Interviewer: The target is tubulin-specific chaperone A from Schizosaccharomyces pombe.

Target sequence: MSNTVRSLVIKTNVVKRIIKDVELAHIDINEAEKRVQSKIDNGEDSAEIEHQKFVLKKHLEALPDALVRLRNATNDLESISSDSAYEGTPELEQANEYLEKAKEVIEKEQTNFPTNGYH

Starting nanobody, numbered sequentially along the chain: EVQLVESGGGVVQPGGSLRLSCAASGFDFSYRLNYWYRQAAGIERELIASIYRKGYAWYVDSVKGRFTISRDNSENTMYLQMNSLRAEDTGLYYCATDQRSGDSTSQVWGQGTLVTVSS

All structures here, and all verdicts on whether binding rises, falls or holds, are computed rather than measured.

The first variant changes the binder's tyrosine 52 to arginine, arginine 53 to glutamine and aspartate 103 to tyrosine. Tyr52 touches target Lys58 and hydrogen-bonds to His59, Arg53 pairs with target Asp28, and Asp103 has no steady contact. Would I regret ordering it?

Designer: Probably; predicted binding gets worse, so the start remains the incumbent. No reliable pose emerges. Disturbing two contacting CDR2 residues at once may be the cause.

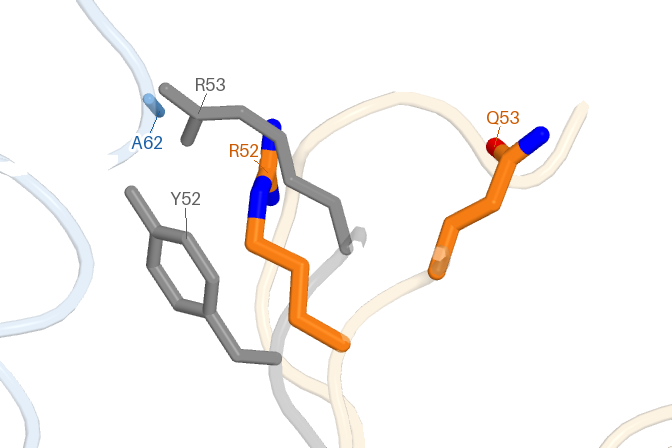
Tyrosine 52 to arginine and arginine 53 to glutamine, with the old binder laid onto the new pose, old side chains gray, new ones orange and target Ala62 blue. These views use one predicted model apiece and draw its polar contacts as dashes; some don't hold up in repeat predictions, and the text doesn't count them.

Interviewer: Binder Tyr56 rests against target Lys58. Would tyrosine 56 to glutamate bind better or worse?

Designer: Better, by prediction, and it becomes the incumbent. Glu56 still lies against Lys58, and the binder's Gly102 backbone gains a hydrogen bond to target Arg35. An acid plausibly suits the positive lysine, despite the target's Glu61 nearby.

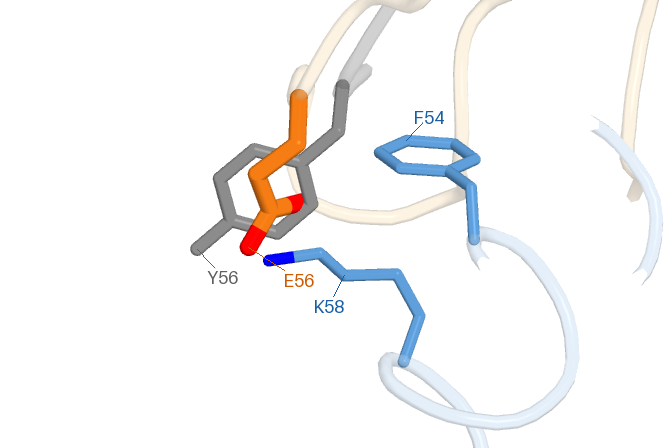
Tyrosine 56 to glutamate, with target Phe54 and Lys58.

Interviewer: Next come tyrosine 52 to leucine, lysine 54 to arginine and serine 106 to valine. Only Tyr52 has steady contacts, with target Phe54, Lys58 and His59. Does this bind more tightly?

Designer: Yes, in the model, and all three carry forward. The pose shifts: Leu52 meets target Phe54, Val55 and Lys58, while Arg54 reaches target Ala62 and forms a salt bridge with Asp65. Binder Asp98 and Arg100 pair with target Arg35 and Glu31, respectively. Nonpolar fit and charge pairing may both contribute.

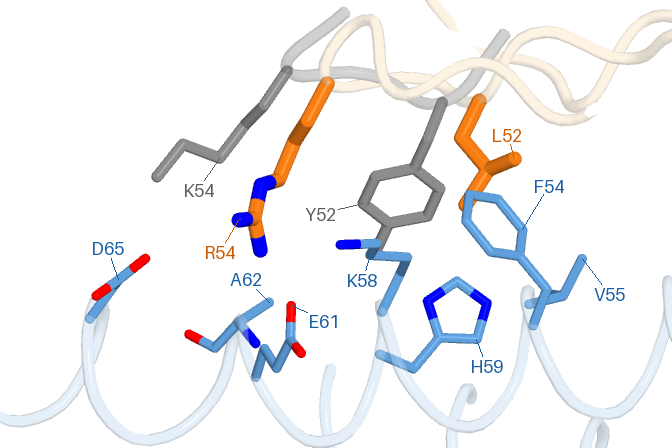
Tyrosine 52 to leucine and lysine 54 to arginine, with target Phe54, Val55, Lys58, Ala62 and Asp65.

Interviewer: Do alanine 57 to leucine, aspartate 98 to glycine and threonine 105 to tryptophan improve or spoil binding? Ala57 grazes target Phe54, Asp98 pairs with target Arg35, and Thr105 touches that arginine and hydrogen-bonds to target Glu31.

Designer: They seem to do neither in the prediction, so the incumbent stays. Gly98 loses the salt bridge, Trp105 lies against Arg35, and Leu57 remains peripheral. New hydrogen bonds, including binder Tyr37 to target Glu48, may compensate.

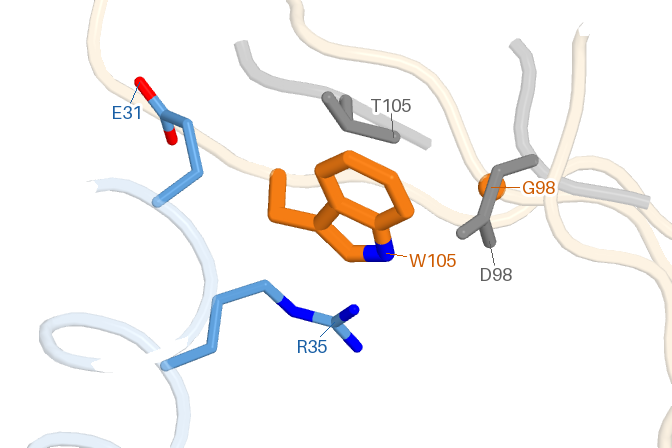
Threonine 105 to tryptophan and aspartate 98 to glycine, with target Glu31 and Arg35.

Interviewer: Would I regret tyrosine 35 to serine, tryptophan 58 to leucine and threonine 105 to glutamate? Both aromatics touch target His51, Trp58 also covers target Phe54, and Thr105 meets target Glu31 and Arg35.

Designer: Probably; computed binding weakens. Ser35 loses contact, and Leu58 sits against target Phe54, Val55 and Lys58. Glu105 pairs with Arg35 but approaches the like-charged Glu31. Stripping two rings from around His51 is a plausible cost.

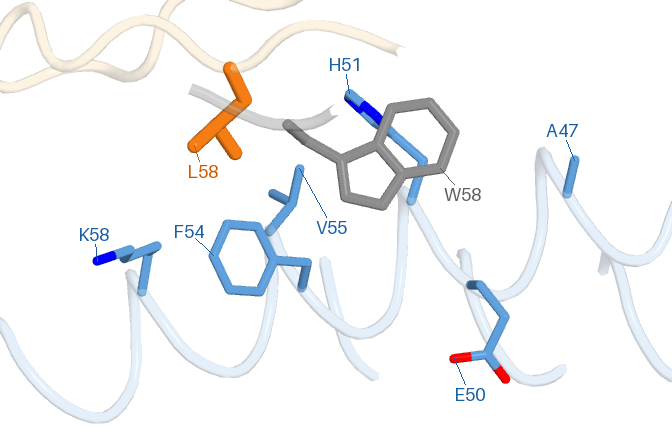
Tryptophan 58 to leucine, with target His51, Phe54, Val55 and Lys58.

Interviewer: What about leucine 33 to glycine, serine 50 to threonine and tryptophan 58 to threonine? Leu33 touches target Val55, Ser50 hydrogen-bonds to target His51, and Trp58 covers target His51 and Phe54. Better or worse?

Designer: Far worse, as predicted against the incumbent, and the binder cannot be placed with confidence. I suspect that shrinking two large hydrophobic side chains removes too much packing, though Thr50 may also matter.

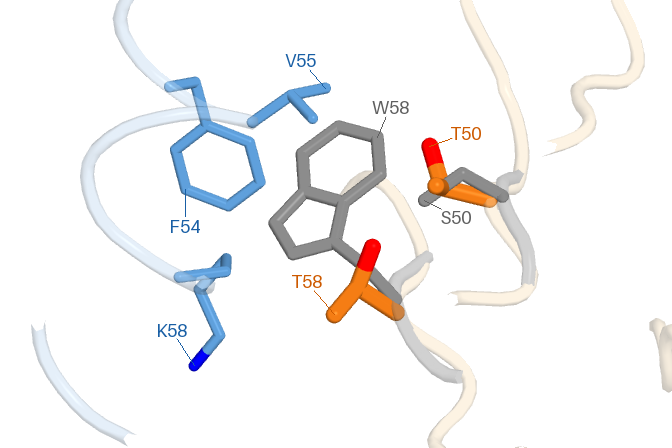
Tryptophan 58 to threonine and serine 50 to threonine, with the old binder laid onto the new pose and target Phe54, Val55 and Lys58.

Interviewer: Take arginine 54 to aspartate, alanine 57 to threonine and serine 104 to threonine. Arg54 engages target Ala62 and Asp65, while the others make little or no contact. Is binding tighter?

Designer: No, it is expected to be less tight. Asp54 loses both contacts, and neither threonine gains any. The charge reversal probably hurts, since it offers an acid to the acidic Asp65.

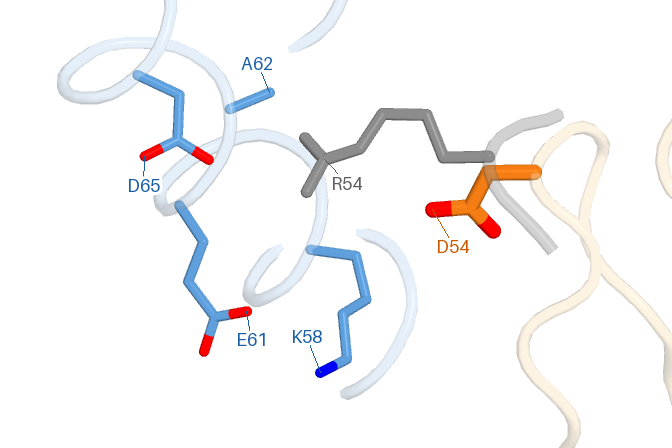
Arginine 54 to aspartate, with target Glu61, Ala62 and Asp65.

Interviewer: Do arginine 54 to histidine, glutamate 56 to tyrosine and tryptophan 58 to asparagine help or harm? On the target, the arginine meets Ala62 and Asp65, the glutamate Lys58, and the tryptophan His51 and Phe54.

Designer: They harm predicted binding badly, leaving no trustworthy pose. Undoing the favorable Glu56 while removing a positive charge and a broad ring probably takes too much from CDR2.

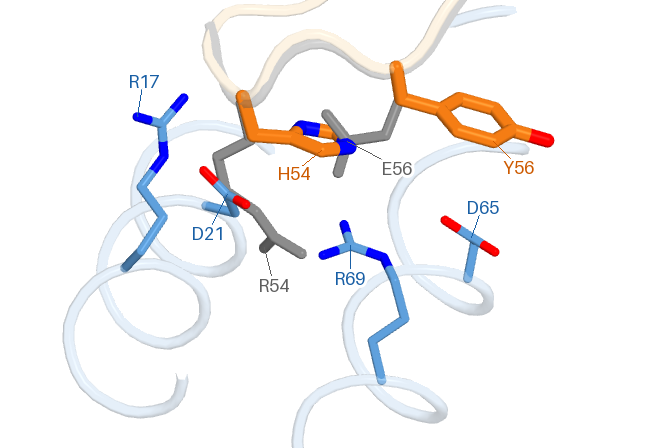
Arginine 54 to histidine and glutamate 56 to tyrosine, with the old binder laid onto the new pose and target Arg17, Asp21, Asp65 and Arg69.

Interviewer: Would I regret ordering leucine 33 to valine, alanine 57 to leucine and arginine 100 to lysine? Leu33 touches target Val55, Ala57 skims target Phe54, and Arg100 pairs with target Glu31.

Designer: Not really; modelled binding is about unchanged, and the incumbent stays. Val33 only brushes target His51, Lys100 has no steady partner, and binder Arg53 and Asp98 lose their salt bridges. New contacts with target Ala47, Glu48 and Glu50 may offset this.

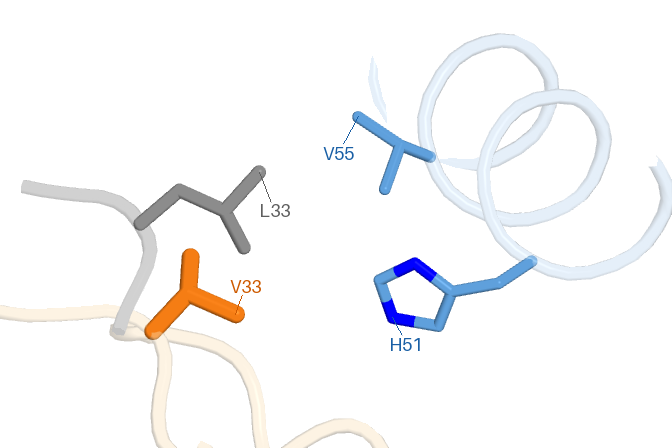
Leucine 33 to valine, with target His51 and Val55.

Interviewer: Consider leucine 52 to phenylalanine, arginine 53 to tyrosine and arginine 54 to tyrosine. Leu52 sits on target Phe54, Val55 and Lys58, and the arginines pair with target Asp28 and Asp65. Better or worse?

Designer: Far worse, the prediction says. Phe52 meets target Lys58 and His59, Tyr53 hydrogen-bonds to that histidine, and Tyr54 hardly reaches target Ala62. Three adjacent rings seem a poor exchange for a leucine and two charges, even though salt bridges form elsewhere.

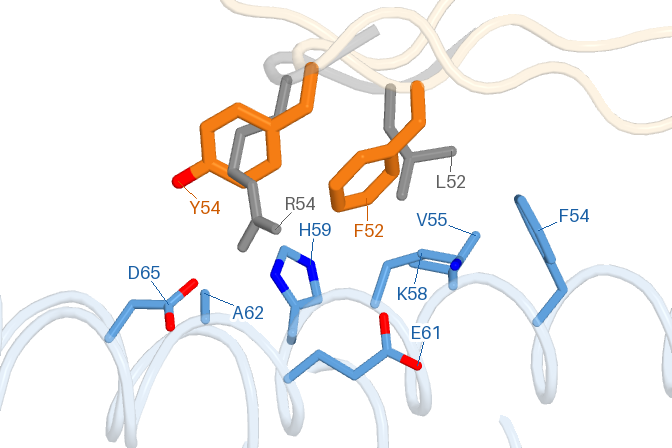
Leucine 52 to phenylalanine and arginine 54 to tyrosine, with target Lys58, His59, Ala62 and Asp65.

Interviewer: Does binding tighten with leucine 52 to glutamine, tryptophan 58 to phenylalanine and threonine 105 to lysine? Leu52 and Trp58 share target Phe54, and Thr105 contacts target Glu31 and Arg35.

Designer: No, it is predicted to loosen. Gln52 trades Phe54 for a hydrogen bond to target His59, Phe58 keeps the tryptophan's partners, and Lys105 pairs with target Glu44. The new polar contacts may not repay the lost nonpolar surface.

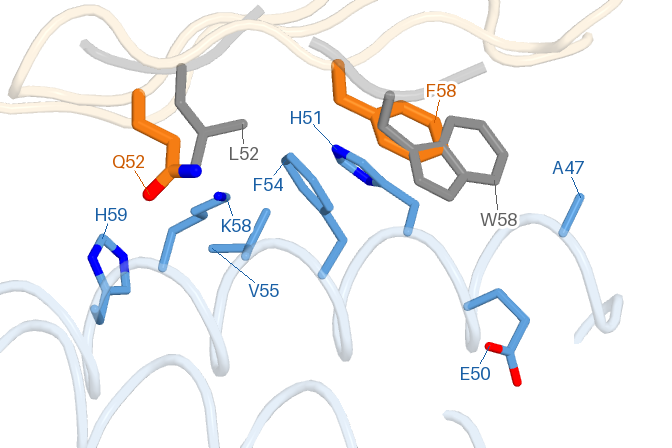
Leucine 52 to glutamine and tryptophan 58 to phenylalanine, with target His51, Phe54 and His59.

Interviewer: Do leucine 52 to tyrosine, arginine 54 to lysine and alanine 57 to valine improve things or spoil them? Leu52 covers target Phe54, Val55 and Lys58, Arg54 meets target Ala62 and Asp65, and Ala57 is marginal.

Designer: They tend to spoil computed binding. Tyr52 exchanges Phe54 and Val55 for target His59, and Lys54 keeps Asp65 but loses Ala62. Poorer packing may contribute, as may the salt bridges lost by binder Arg53 and Asp98.

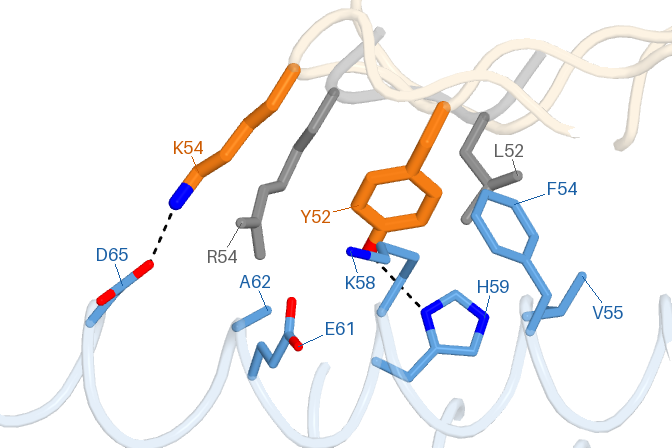
Leucine 52 to tyrosine and arginine 54 to lysine, with target Phe54, Val55, His59, Ala62 and Asp65.

Interviewer: Would I regret alanine 57 to threonine alone? The alanine just brushes target Phe54.

Designer: Not really; predicted binding holds, and the incumbent is kept. Thr57 is equally peripheral, which probably explains the tolerance.

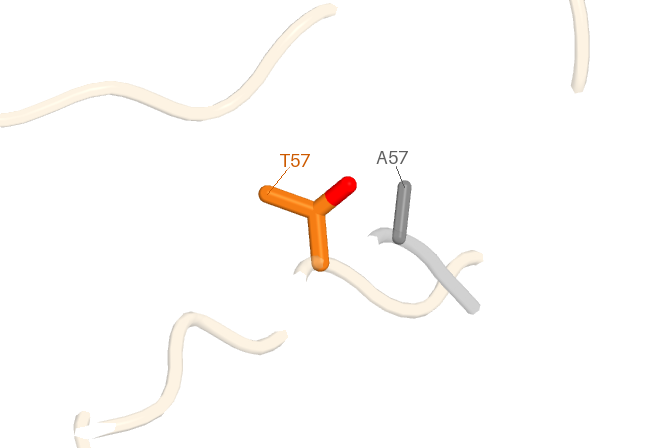
Alanine 57 to threonine, with no target residue close enough to draw.

Interviewer: And asparagine 34 to threonine, alanine 57 to threonine and arginine 100 to lysine, better or worse? Only Arg100 has a firm partner, target Glu31.

Designer: Neither; it is modelled as about the same, so nothing carries forward. Thr34 makes no steady contact, and Lys100 keeps the salt bridge this time, suggesting that lysine can stand in for arginine here.

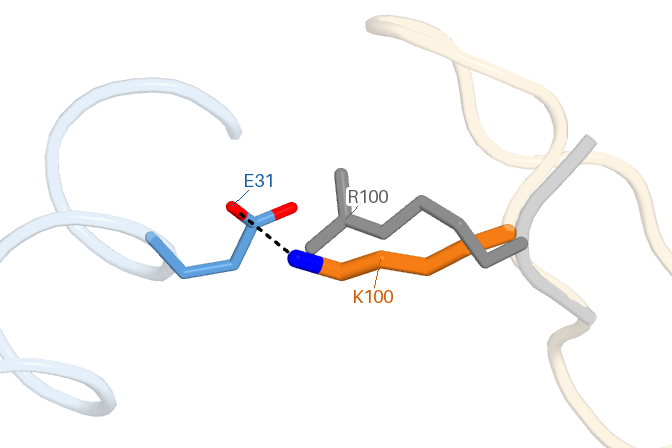
Arginine 100 to lysine, with the old binder laid onto the new pose and target Glu31.

Interviewer: Now leucine 33 to glutamine, arginine 54 to leucine and threonine 105 to glutamine. On the target, the leucine touches Val55, the arginine Ala62 and Asp65, and the threonine Glu31 and Arg35. Any tighter?

Designer: No, less tight by prediction. Gln33 makes only glancing contact and Leu54 nothing steady, although Gln105 hydrogen-bonds to Arg35. Binder Arg53, Asp98 and Arg100 also lose their salt bridges, so the cost may be widely spread.

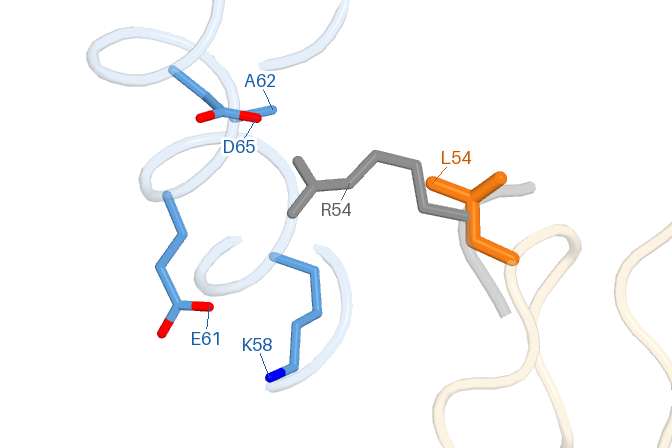
Arginine 54 to leucine, with target Ala62 and Asp65.

Interviewer: Do arginine 54 to tyrosine, alanine 57 to threonine and arginine 100 to lysine improve or spoil binding? The arginines pair with target Asp65 and Glu31, and Ala57 skims target Phe54.

Designer: They are expected to spoil it. Lys100 holds Glu31, but Tyr54 finds no steady partner. The other two substitutions are tolerated together in an earlier variant, which points to position 54.

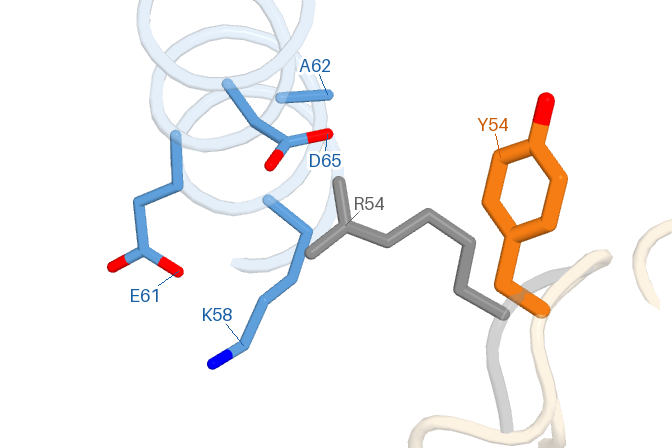
Arginine 54 to tyrosine, with target Ala62 and Asp65.

Interviewer: Would I regret asparagine 34 to serine, alanine 57 to threonine and serine 101 to valine? Apart from Ala57 grazing target Phe54, none has a steady contact.

Designer: No, predicted binding improves, and this becomes the incumbent. The new residues engage the target no more than the old. Binder Thr105 leaves target Arg35, and binder Tyr37 hydrogen-bonds to target Glu48, but that bond also appears in weaker variants. The contacts don't explain the gain.

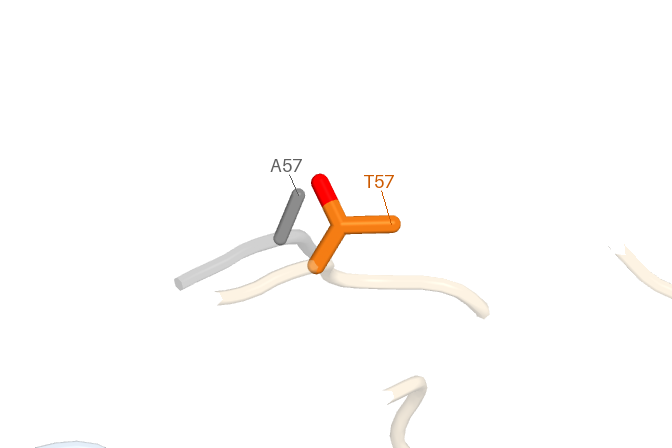
Alanine 57 to threonine, with no target residue within drawing distance.

Interviewer: From there, are leucine 52 to tyrosine, arginine 54 to phenylalanine and aspartate 103 to glycine better or worse? Leu52 touches target Phe54, Val55 and Lys58, Arg54 now only target Ala62, and Asp103 nothing steadily.

Designer: Neither; computed binding is similar, and the incumbent stays. Tyr52 meets target Lys58 and His59, the new phenylalanine and glycine make only slight contact, and the binder's Thr105 backbone hydrogen-bonds to target Glu31 and Arg35. Arg54 may be easier to replace once its salt bridge is absent.

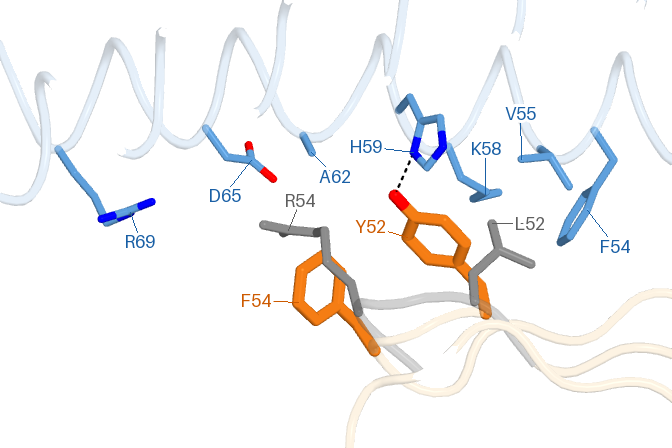
Leucine 52 to tyrosine and arginine 54 to phenylalanine, with target Lys58, His59 and Ala62.

Interviewer: Binder Arg100 pairs with target Glu31. Does arginine 100 to isoleucine bind more tightly?

Designer: No, less tightly in the model. Ile100 scarcely reaches Glu31, and binder Tyr35, Leu47 and Leu52 each lose a contact. A branched hydrophobe probably suits this acidic spot poorly. The salt bridge alone may not explain it, since one lysine variant loses that without penalty.

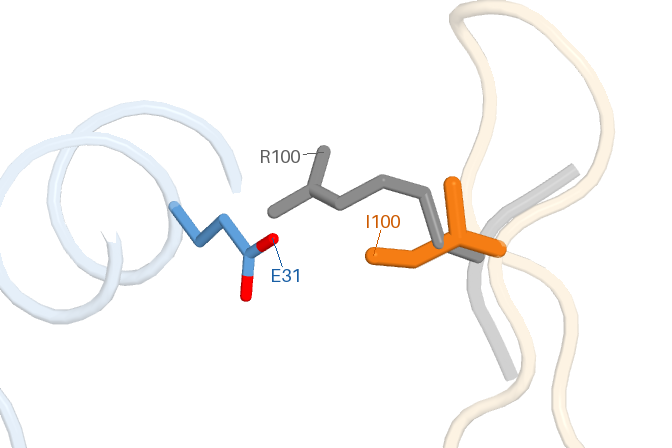
Arginine 100 to isoleucine, with the old binder laid onto the new pose and target Glu31.

Interviewer: Which design comes out best overall?

Designer: The one carrying asparagine 34 to serine, tyrosine 52 to leucine, lysine 54 to arginine, tyrosine 56 to glutamate, alanine 57 to threonine, serine 101 to valine and serine 106 to valine. It is predicted to bind far better than the start, with moderate confidence in the modelled interface.

Its sequence is: EVQLVESGGGVVQPGGSLRLSCAASGFDFSYRLSYWYRQAAGIERELIASILRRGETWYVDSVKGRFTISRDNSENTMYLQMNSLRAEDTGLYYCATDQRVGDSTVQVWGQGTLVTVSS

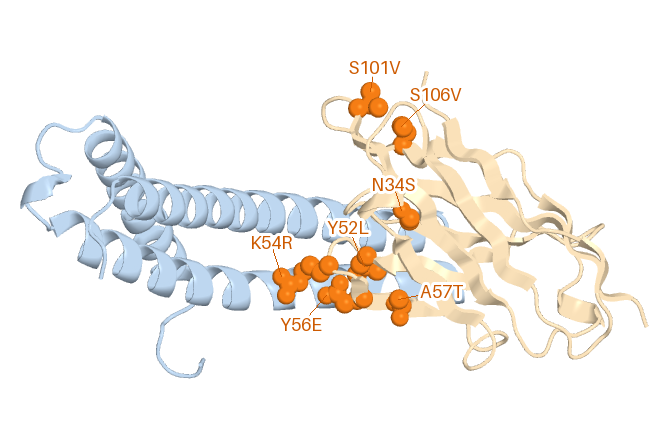
The final complex, with the target pale blue, the binder pale orange and side chains that differ from the start as orange spheres.

Interviewer: So what does this target want from a binder?

Designer: The predictions favor aromatic and aliphatic cover for the target's helical stretch of His51, Phe54, Val55 and Lys58. Binder Leu33, Tyr35, Leu47, Leu52 and Trp58 supply it, with Ser50 adding a hydrogen bond. Every variant replacing Trp58 fares worse, though none changes it alone.

Around that core they favor complementary charges. Glutamate at binder position 56, beside target Lys58, is the one improvement isolated, and position 100 prefers arginine or lysine near target Glu31. Binder Arg53 faces target Asp28, and Arg54 sits by target Ala62 and Asp65, though their support comes from combined substitutions.

Position 57 is tolerant. The predictions argue against shrinking the core side chains, filling positions 52 to 54 with aromatics, an acid at 54 and isoleucine at 100.